A phenylalanine on a loop of the target stands out at this site, offering a binder a broad aromatic surface. Nearby strands add greasy side chains, an aspartate and backbone groups that can form hydrogen bonds. The target is an N-acetyltransferase domain-containing protein from Alphaproteobacteria, possibly one domain of it, and the binder is a 77-residue minibinder.

Target sequence: MVDLLVTYMEMIAPPSGDAFAAPAPGAMVAHETLDIAGYERLYRAVGEPVQWDQRLRMGSGELERLLALASTHIHVLRVDGEAAGLCEFNSVGQADVELTHFGLIPRFQGRKLGPFLLDRSLRAVWSHRPRRLWLHTDTFDHPGAQSVYTRAGFRPFLQRMETFPD

Starting binder: QSFSMTREEFRETVEKYVDFALKRYGDNELTREFARFARRLIQENAEEEEDDEEETGRYFREFRKEYKKFLREIHQQ

A model of the two together, with the target as the first chain:
Amino acid sequence: MVDLLVTYMEMIAPPSGDAFAAPAPGAMVAHETLDIAGYERLYRAVGEPVQWDQRLRMGSGELERLLALASTHIHVLRVDGEAAGLCEFNSVGQADVELTHFGLIPRFQGRKLGPFLLDRSLRAVWSHRPRRLWLHTDTFDHPGAQSVYTRAGFRPFLQRMETFPD
Amino acid sequence: QSFSMTREEFRETVEKYVDFALKRYGDNELTREFARFARRLIQENAEEEEDDEEETGRYFREFRKEYKKFLREIHQQ
């Protein structure tokens, strides 16, 4: 058992200012429909270094149903056609939308692609006119994540220590 | 995505873990030792001449190791 500080953040208005320019000419972000194999490949590539496991614990049928929901949106960053990262949302089309996963494959990090992926994904989701977006993150496993979300327009609204299995 | 951490973020986060540890596990030798170690890391980071987010990230990794050690020891009591 490990107790970690979890920060809950919300965004109650769309991103201000102009959409971020692509940091490289071949960088593109789009809402994609991925099959299970493609999703799992990308999820593992992004999440393995930071030990994402939530979607991998699901049975194949359960994951397939999640990916088929019209309200599940997965935005994929592609650089010259190669998948480089994802930004995933639940409940798109509803009043409260959750950002569930956001990250880049390691070799694509440090090139300003993360902020680009996040900005374009947020603008796409806000076009569905939610009342707010929210997320939670922990600084123990994700140091610096809060600053990234704050720059994008999220603000913390709750922090609490939560217990996780080892 | 690469994660880095500002000096302010580091201090605030570590202080919350120290406050939690004292509240959850009480005032005892292990919690005081953990608190002293954690606060020393805050002080050492604050004495760096510049707010280098990657260097602060290294201080945070040291904190993570000590926190996990503390949890093992306090649960063995």

Nothing here has been assayed: all structures and effects on binding are a model's predictions. Substitutions are always in the binder, and each variant is compared with the template, the best design so far, which begins as the starting binder.

Q: What does Lys68Arg, in helix 3, do?

A: Predicted affinity is essentially unchanged, so the template stays. Both side chains rest against the target's Phe140, and arginine adds a salt bridge to its Asp141. That charge pair brings no evident benefit, perhaps because water competes for both partners.

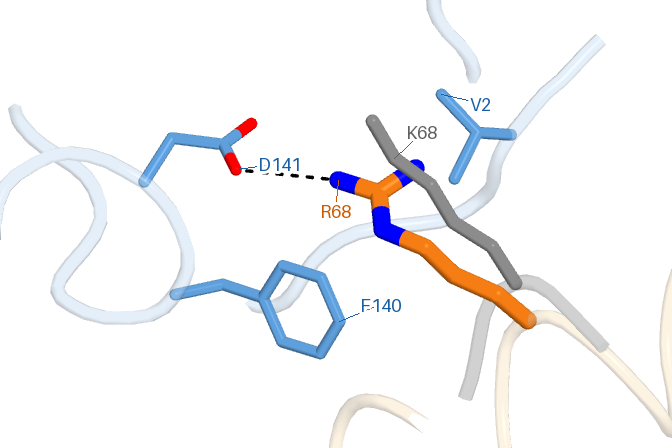
Lys68Arg near the target's Val2, Phe140 and Asp141, with the old side chain gray, the new one orange and target residues blue. The close-ups each come from a single predicted structure, whose polar contacts are dashed; the description keeps to bonds found in a majority of the models.

Q: How does Ser4Leu+Glu9Leu+Tyr17Ile fare?

A: It is far inferior by the score and is dropped. In the template, loop residue Ser4 and helix 1 residue Glu9 hydrogen-bond to the target's Gly144 and Ser147, respectively. Tyr17, also in helix 1, lies against the target's Leu4, Leu5, Phe140 and Met161 and bonds to the Leu5 backbone. The variant cannot be placed reliably, so its contacts are unknown, though two polar side chains and their bonding capacity are gone.

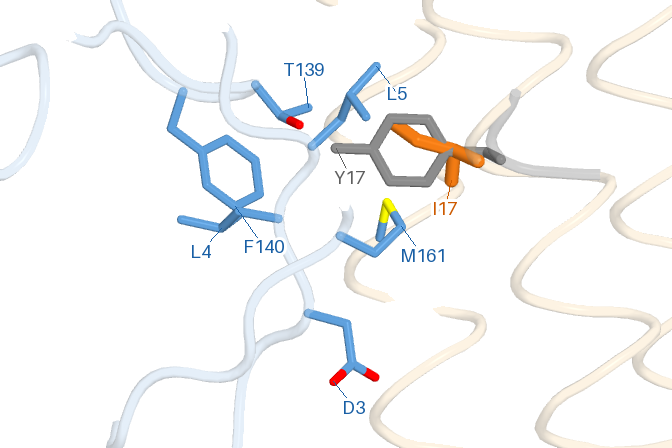
Tyr17Ile beside the target's Asp3, Leu4, Leu5, Thr139, Phe140 and Met161.

Q: What follows from Arg64Lys+His75Arg, both in helix 3?

A: Predicted affinity increases, and this becomes the template. Lys64 gives up arginine's salt bridge to the target's Asp141 but still packs against Phe140 and bonds to its backbone. His75 only grazed the target's Met1, whereas the longer, positive Arg75 lies against it, bonds to its backbone and pairs with Asp3. The binder's Thr13 also meets the target's Thr139. Arg75 is a plausible source of the gain, but neither substitution is tested alone.

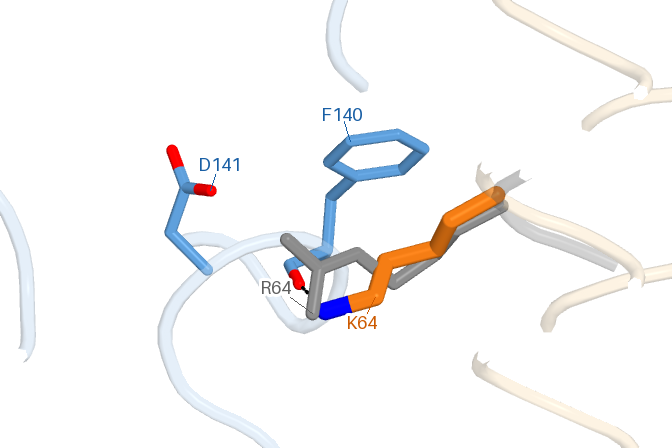
Arg64Lys with the target's Phe140 and Asp141.

Q: What happens with Lys64Val?

A: The variant comes out far behind in the prediction, so Lys64 stays. Valine still touches the target's Phe140 but cannot donate the side-chain hydrogen bond that both lysine and arginine make to its backbone. That loss probably matters, and valine also suits helices less well. Elsewhere, the binder's Lys16 stops packing against the target's Gln159.

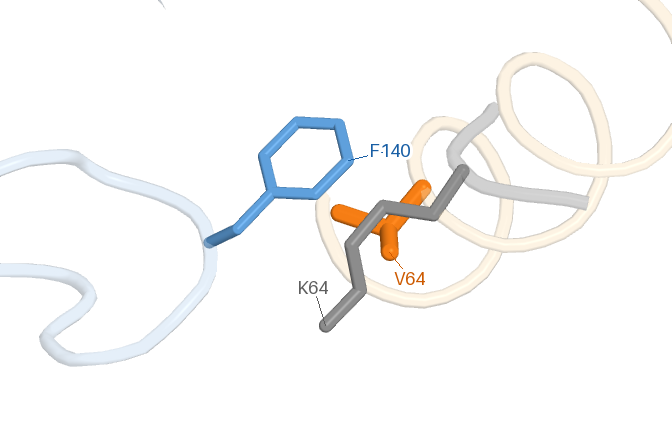
Lys64Val next to the target's Phe140.

Q: And Arg24Tyr, in helix 1?

A: This variant is expected to be a stronger binder and becomes the template. Arginine had no lasting target contact, while tyrosine settles against the target's Met161. Aromatic rings pair well with methionine, which may outweigh the accompanying losses: the binder's Lys16 lets go of the target's Gln159, and Tyr17 leaves Met161.

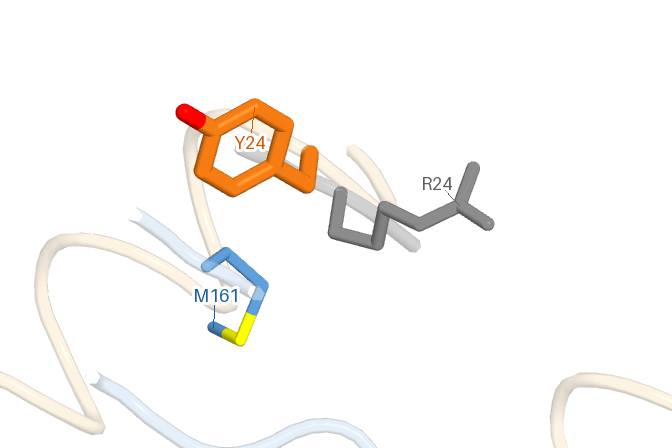
Arg24Tyr alongside the target's Met161.

Q: How does Ser2Gly+Lys16Gln+Phe20Met compare?

A: It is superior by the score, and all three substitutions carry forward. In helix 1, Lys16 had only brushed the target's Leu5 and Gln159; neutral Gln16 packs against the first and hydrogen-bonds to the second. Flexible Met20 covers the target's Leu5 and Met161, as phenylalanine did. In the opening loop, Gly2 sheds serine's faint contacts with the target's Val50 and Gln109. Gln16 shows the clearest new interactions, but the credit cannot be divided.

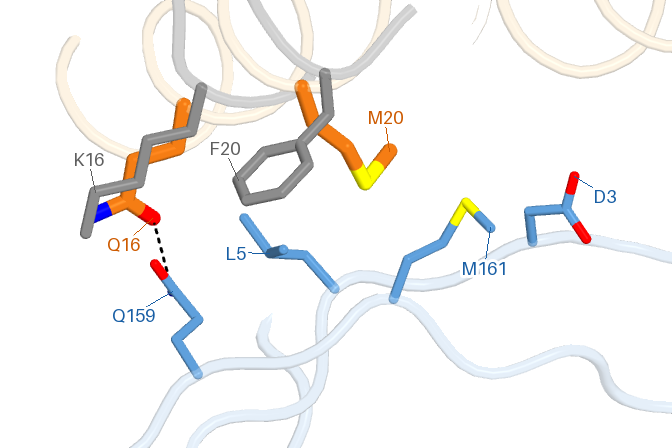
Phe20Met and Lys16Gln with the target's Asp3, Leu5, Gln159 and Met161.

Q: What is the effect of Tyr17Glu+Phe60Tyr+Leu71Phe?

A: Predicted affinity decreases sharply, and the template stands. No dependable bound arrangement emerges. Glutamate puts a charge where Tyr17 met the target's hydrophobic Leu4, Leu5 and Phe140, a likely mismatch. The helix 3 changes may contribute too, enlarging Phe60, which lay against the target's Thr139 and Phe140, and Leu71, which touched its Val2.

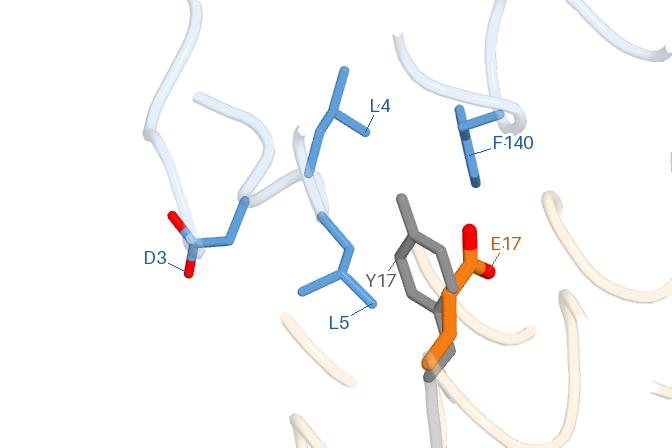
Tyr17Glu, overlaid on the template's pose, with the target's Asp3, Leu4, Leu5 and Phe140.

Q: How about Tyr17Phe+Tyr25Arg, both in helix 1?

A: A much weaker binder is expected, so neither is kept. Phe17 preserves the packing against the target's Leu4, Leu5 and Phe140 but, lacking a hydroxyl, loses the bond to the Leu5 backbone. Position 25 trades a hydrogen bond to the target's Asp3 for a salt bridge. The binder's Met20 gains contact with Asp3, while Gln16 loses its bond to the target's Gln159. The ring alone may be insufficient at 17, although Arg25 could also be responsible.

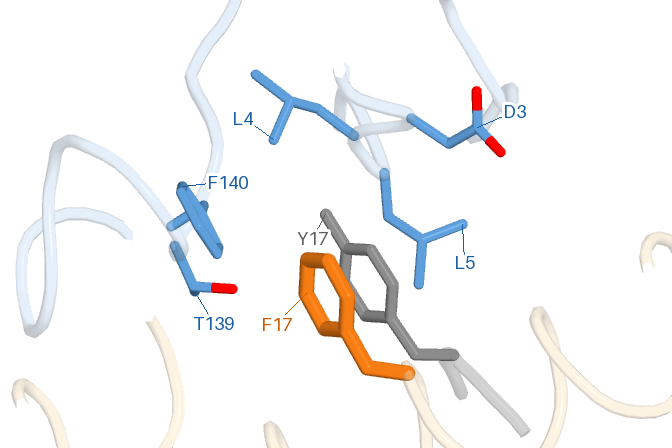
Tyr17Phe among the target's Asp3, Leu4, Leu5, Thr139 and Phe140.

Q: Where does Gly2Leu+Tyr17Val land?

A: It lands far behind in the prediction and is set aside. Leu2 finds new packing against the target's Phe102, Gly103 and Leu104. Short Val17, however, touches only the target's Thr139, forfeiting all of tyrosine's contacts, and the binder's Lys64 loses its bond to the target's Phe140 backbone. Extra contact from the loop apparently cannot offset these central losses.

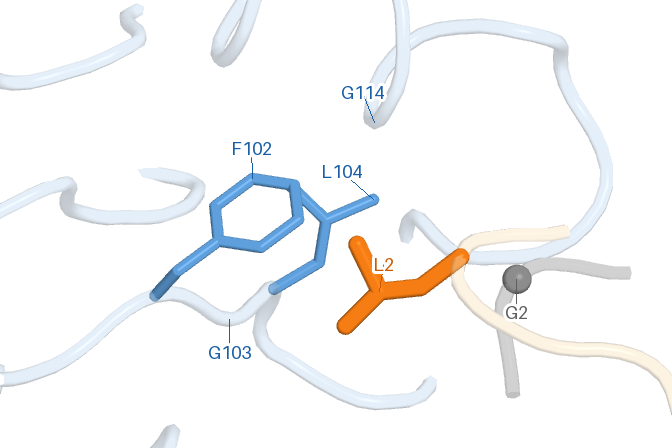
Gly2Leu near the target's Phe102, Gly103, Leu104 and Gly114.

Q: What does Thr6Ser+Leu71Asn do?

A: The two designs are about level by the score, so the template remains. Loop position 6 has no persistent target contact either way. Asn71 still touches the target's Val2 and adds a hydrogen bond to the Asp3 backbone. The binder's Tyr67 also reaches Val2, but Arg75 loses its bond to the target's Met1 backbone. Gains and losses may simply cancel.

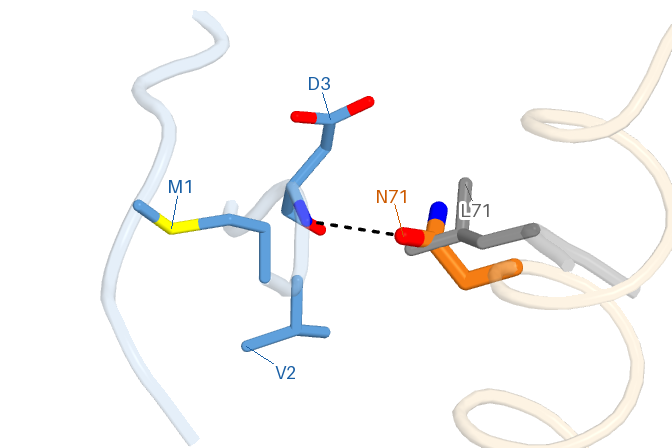
Leu71Asn beside the target's Met1, Val2 and Asp3.

Q: What comes of Thr13Ile, in helix 1?

A: Predicted affinity decreases, and threonine is retained. Isoleucine keeps contact with the target's Thr139 and extends to its Pro143. Meanwhile the binder's Phe60 loses Thr139, and Gln16 loses its bond to the target's Gln159. The larger side chain may be nudging other contacts out of place.

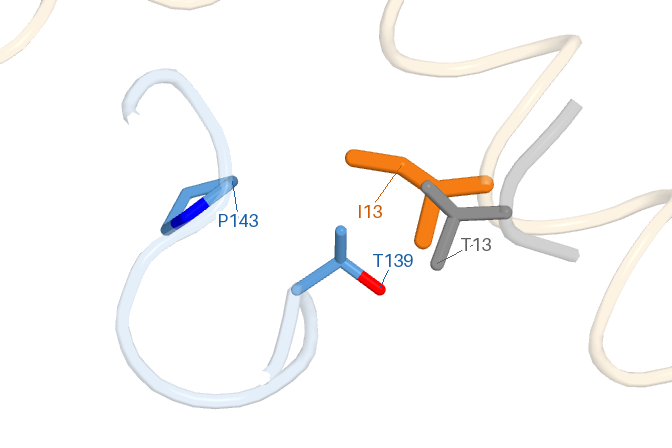
Thr13Ile with the target's Thr139 and Pro143.

Q: How does Tyr67Phe+Leu71Tyr, in helix 3, perform?

A: It is inferior by the score and is not adopted. Phe67 stays against the target's Phe140 but loses tyrosine's packing and backbone bond with Asp3. Tyr71 spreads over the target's Met1, Val2 and Asp3, hydrogen-bonding to the last, while the binder's Arg75 loses its hold on both Met1 and Asp3. The missing hydroxyl, crowding by the new ring, or both could explain the decline.

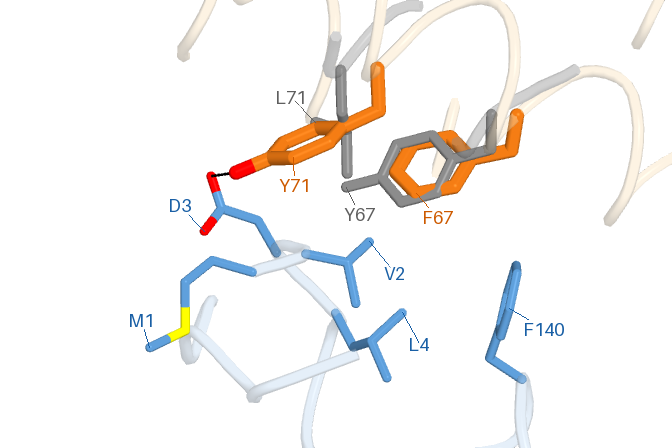
Tyr67Phe and Leu71Tyr with the target's Met1, Val2, Asp3, Leu4 and Phe140.

Q: What is the outcome of Tyr17Ala+Tyr25Arg?

A: The variant is expected to bind much more weakly, and the template holds. Its position on the target is too uncertain to read contacts from. Alanine has neither the bulk to cover the target's Leu4, Leu5 and Phe140 nor a hydroxyl for the Leu5 backbone. Replacing Tyr25, a partner of the target's Asp3, again clouds the attribution.

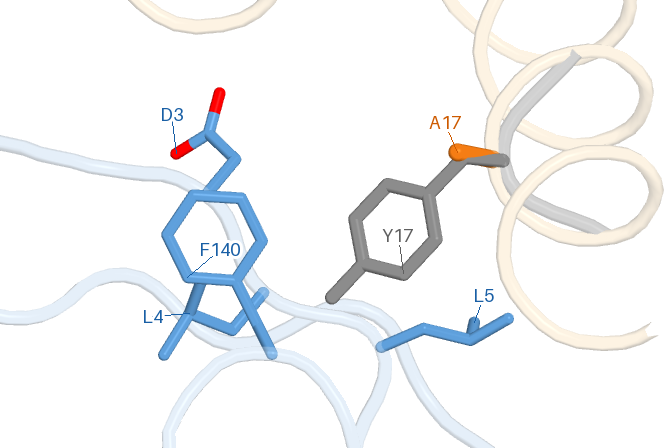
Tyr17Ala, overlaid on the template's pose, with the target's Asp3, Leu4, Leu5 and Phe140.

Q: What does Glu9Gln+Leu71Phe bring?

A: It comes out behind in the prediction and is discarded. Position 9 switches its hydrogen bond from the target's Gly144 backbone to Ser147. Phe71 extends leucine's contact with the target's Val2 to Met1 and Asp3, and the binder's Tyr67 gains Val2, but Arg75 loses its salt bridge to Asp3. As with tyrosine, a ring at 71 may compete with Arg75, though Gln9 could share the cost.

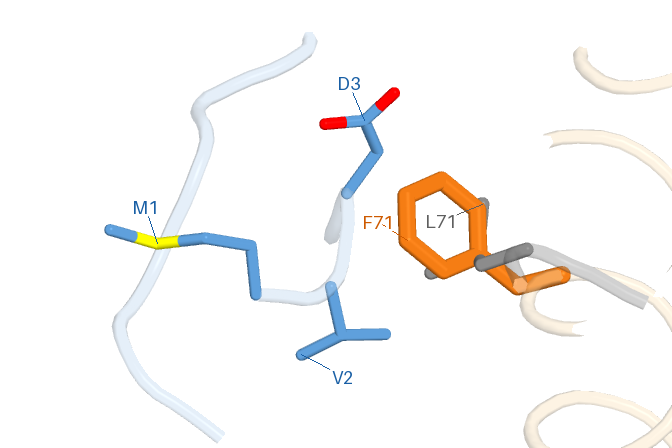
Leu71Phe beside the target's Met1, Val2 and Asp3.

Q: How does Ser4Asp+Tyr17Glu+Tyr25Phe turn out?

A: Predicted affinity decreases steeply, leaving the template in place. The model finds no convincing placement for this variant. Ser4 only skimmed the target's Pro143 and Gly144, Phe25 lacks the hydroxyl that bonded to its Asp3, and Glu17 again brings charge to a greasy patch. Position 17 is a reasonable suspect, but the effects are not separated.

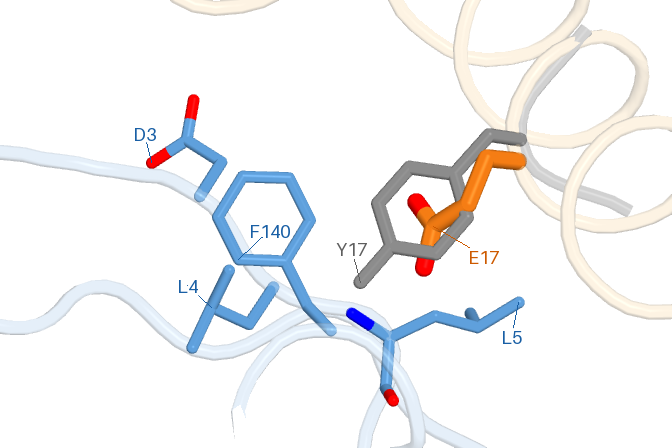
Tyr17Glu, overlaid on the template's pose, near the target's Asp3, Leu4, Leu5 and Phe140.

The best design overall carries Ser2Gly+Lys16Gln+Phe20Met+Arg24Tyr+Arg64Lys+His75Arg. It is far superior to the start by the score, and its interface is predicted with confidence.

Final binder: QGFSMTREEFRETVEQYVDMALKYYGDNELTREFARFARRLIQENAEEEEDDEEETGRYFREFKKEYKKFLREIRQQ

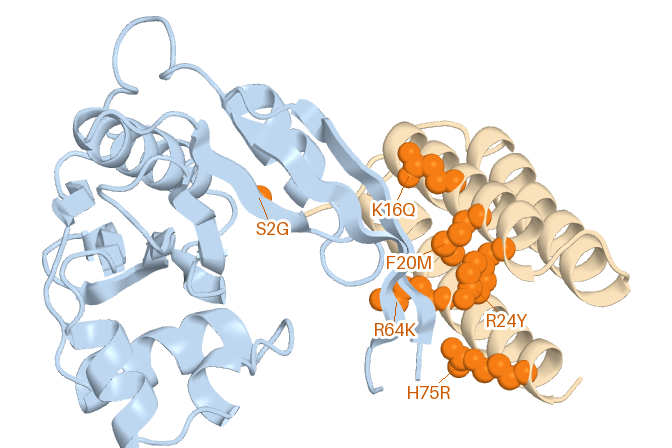
The final complex, with the target pale blue, the binder pale orange and side chains that differ from the start as orange spheres.

The predictions favor surrounding the target's Phe140 while hydrogen-bonding to nearby backbone. The binder's Tyr17 packs against Phe140 and bonds to the target's Leu5 backbone; every variant replacing it falls far behind, although none changes it alone. The binder's Phe60, Phe63, Tyr67 and Lys68 also flank Phe140, and position 64 appears to need a long hydrogen-bond donor such as lysine.

Around this core, the favored binder offers Met20 and aromatic Tyr24 to the target's Met161, and polar Gln16 to its Gln159. The hydroxyls of the binder's Tyr25 and Tyr67 bond to the target's Asp3, while positive Arg75 engages both Asp3 and Met1. At the other edge, the binder's Phe3, Met5 and Glu9 cover the target's stretch from Pro143 to Val148.

The predictions argue against valine at binder position 64 and isoleucine at 13 and, less directly, against replacing Tyr17, removing the hydroxyl at 67 or putting a ring at 71. They give little reward for added salt bridges alone, or for new packing that costs existing polar contacts.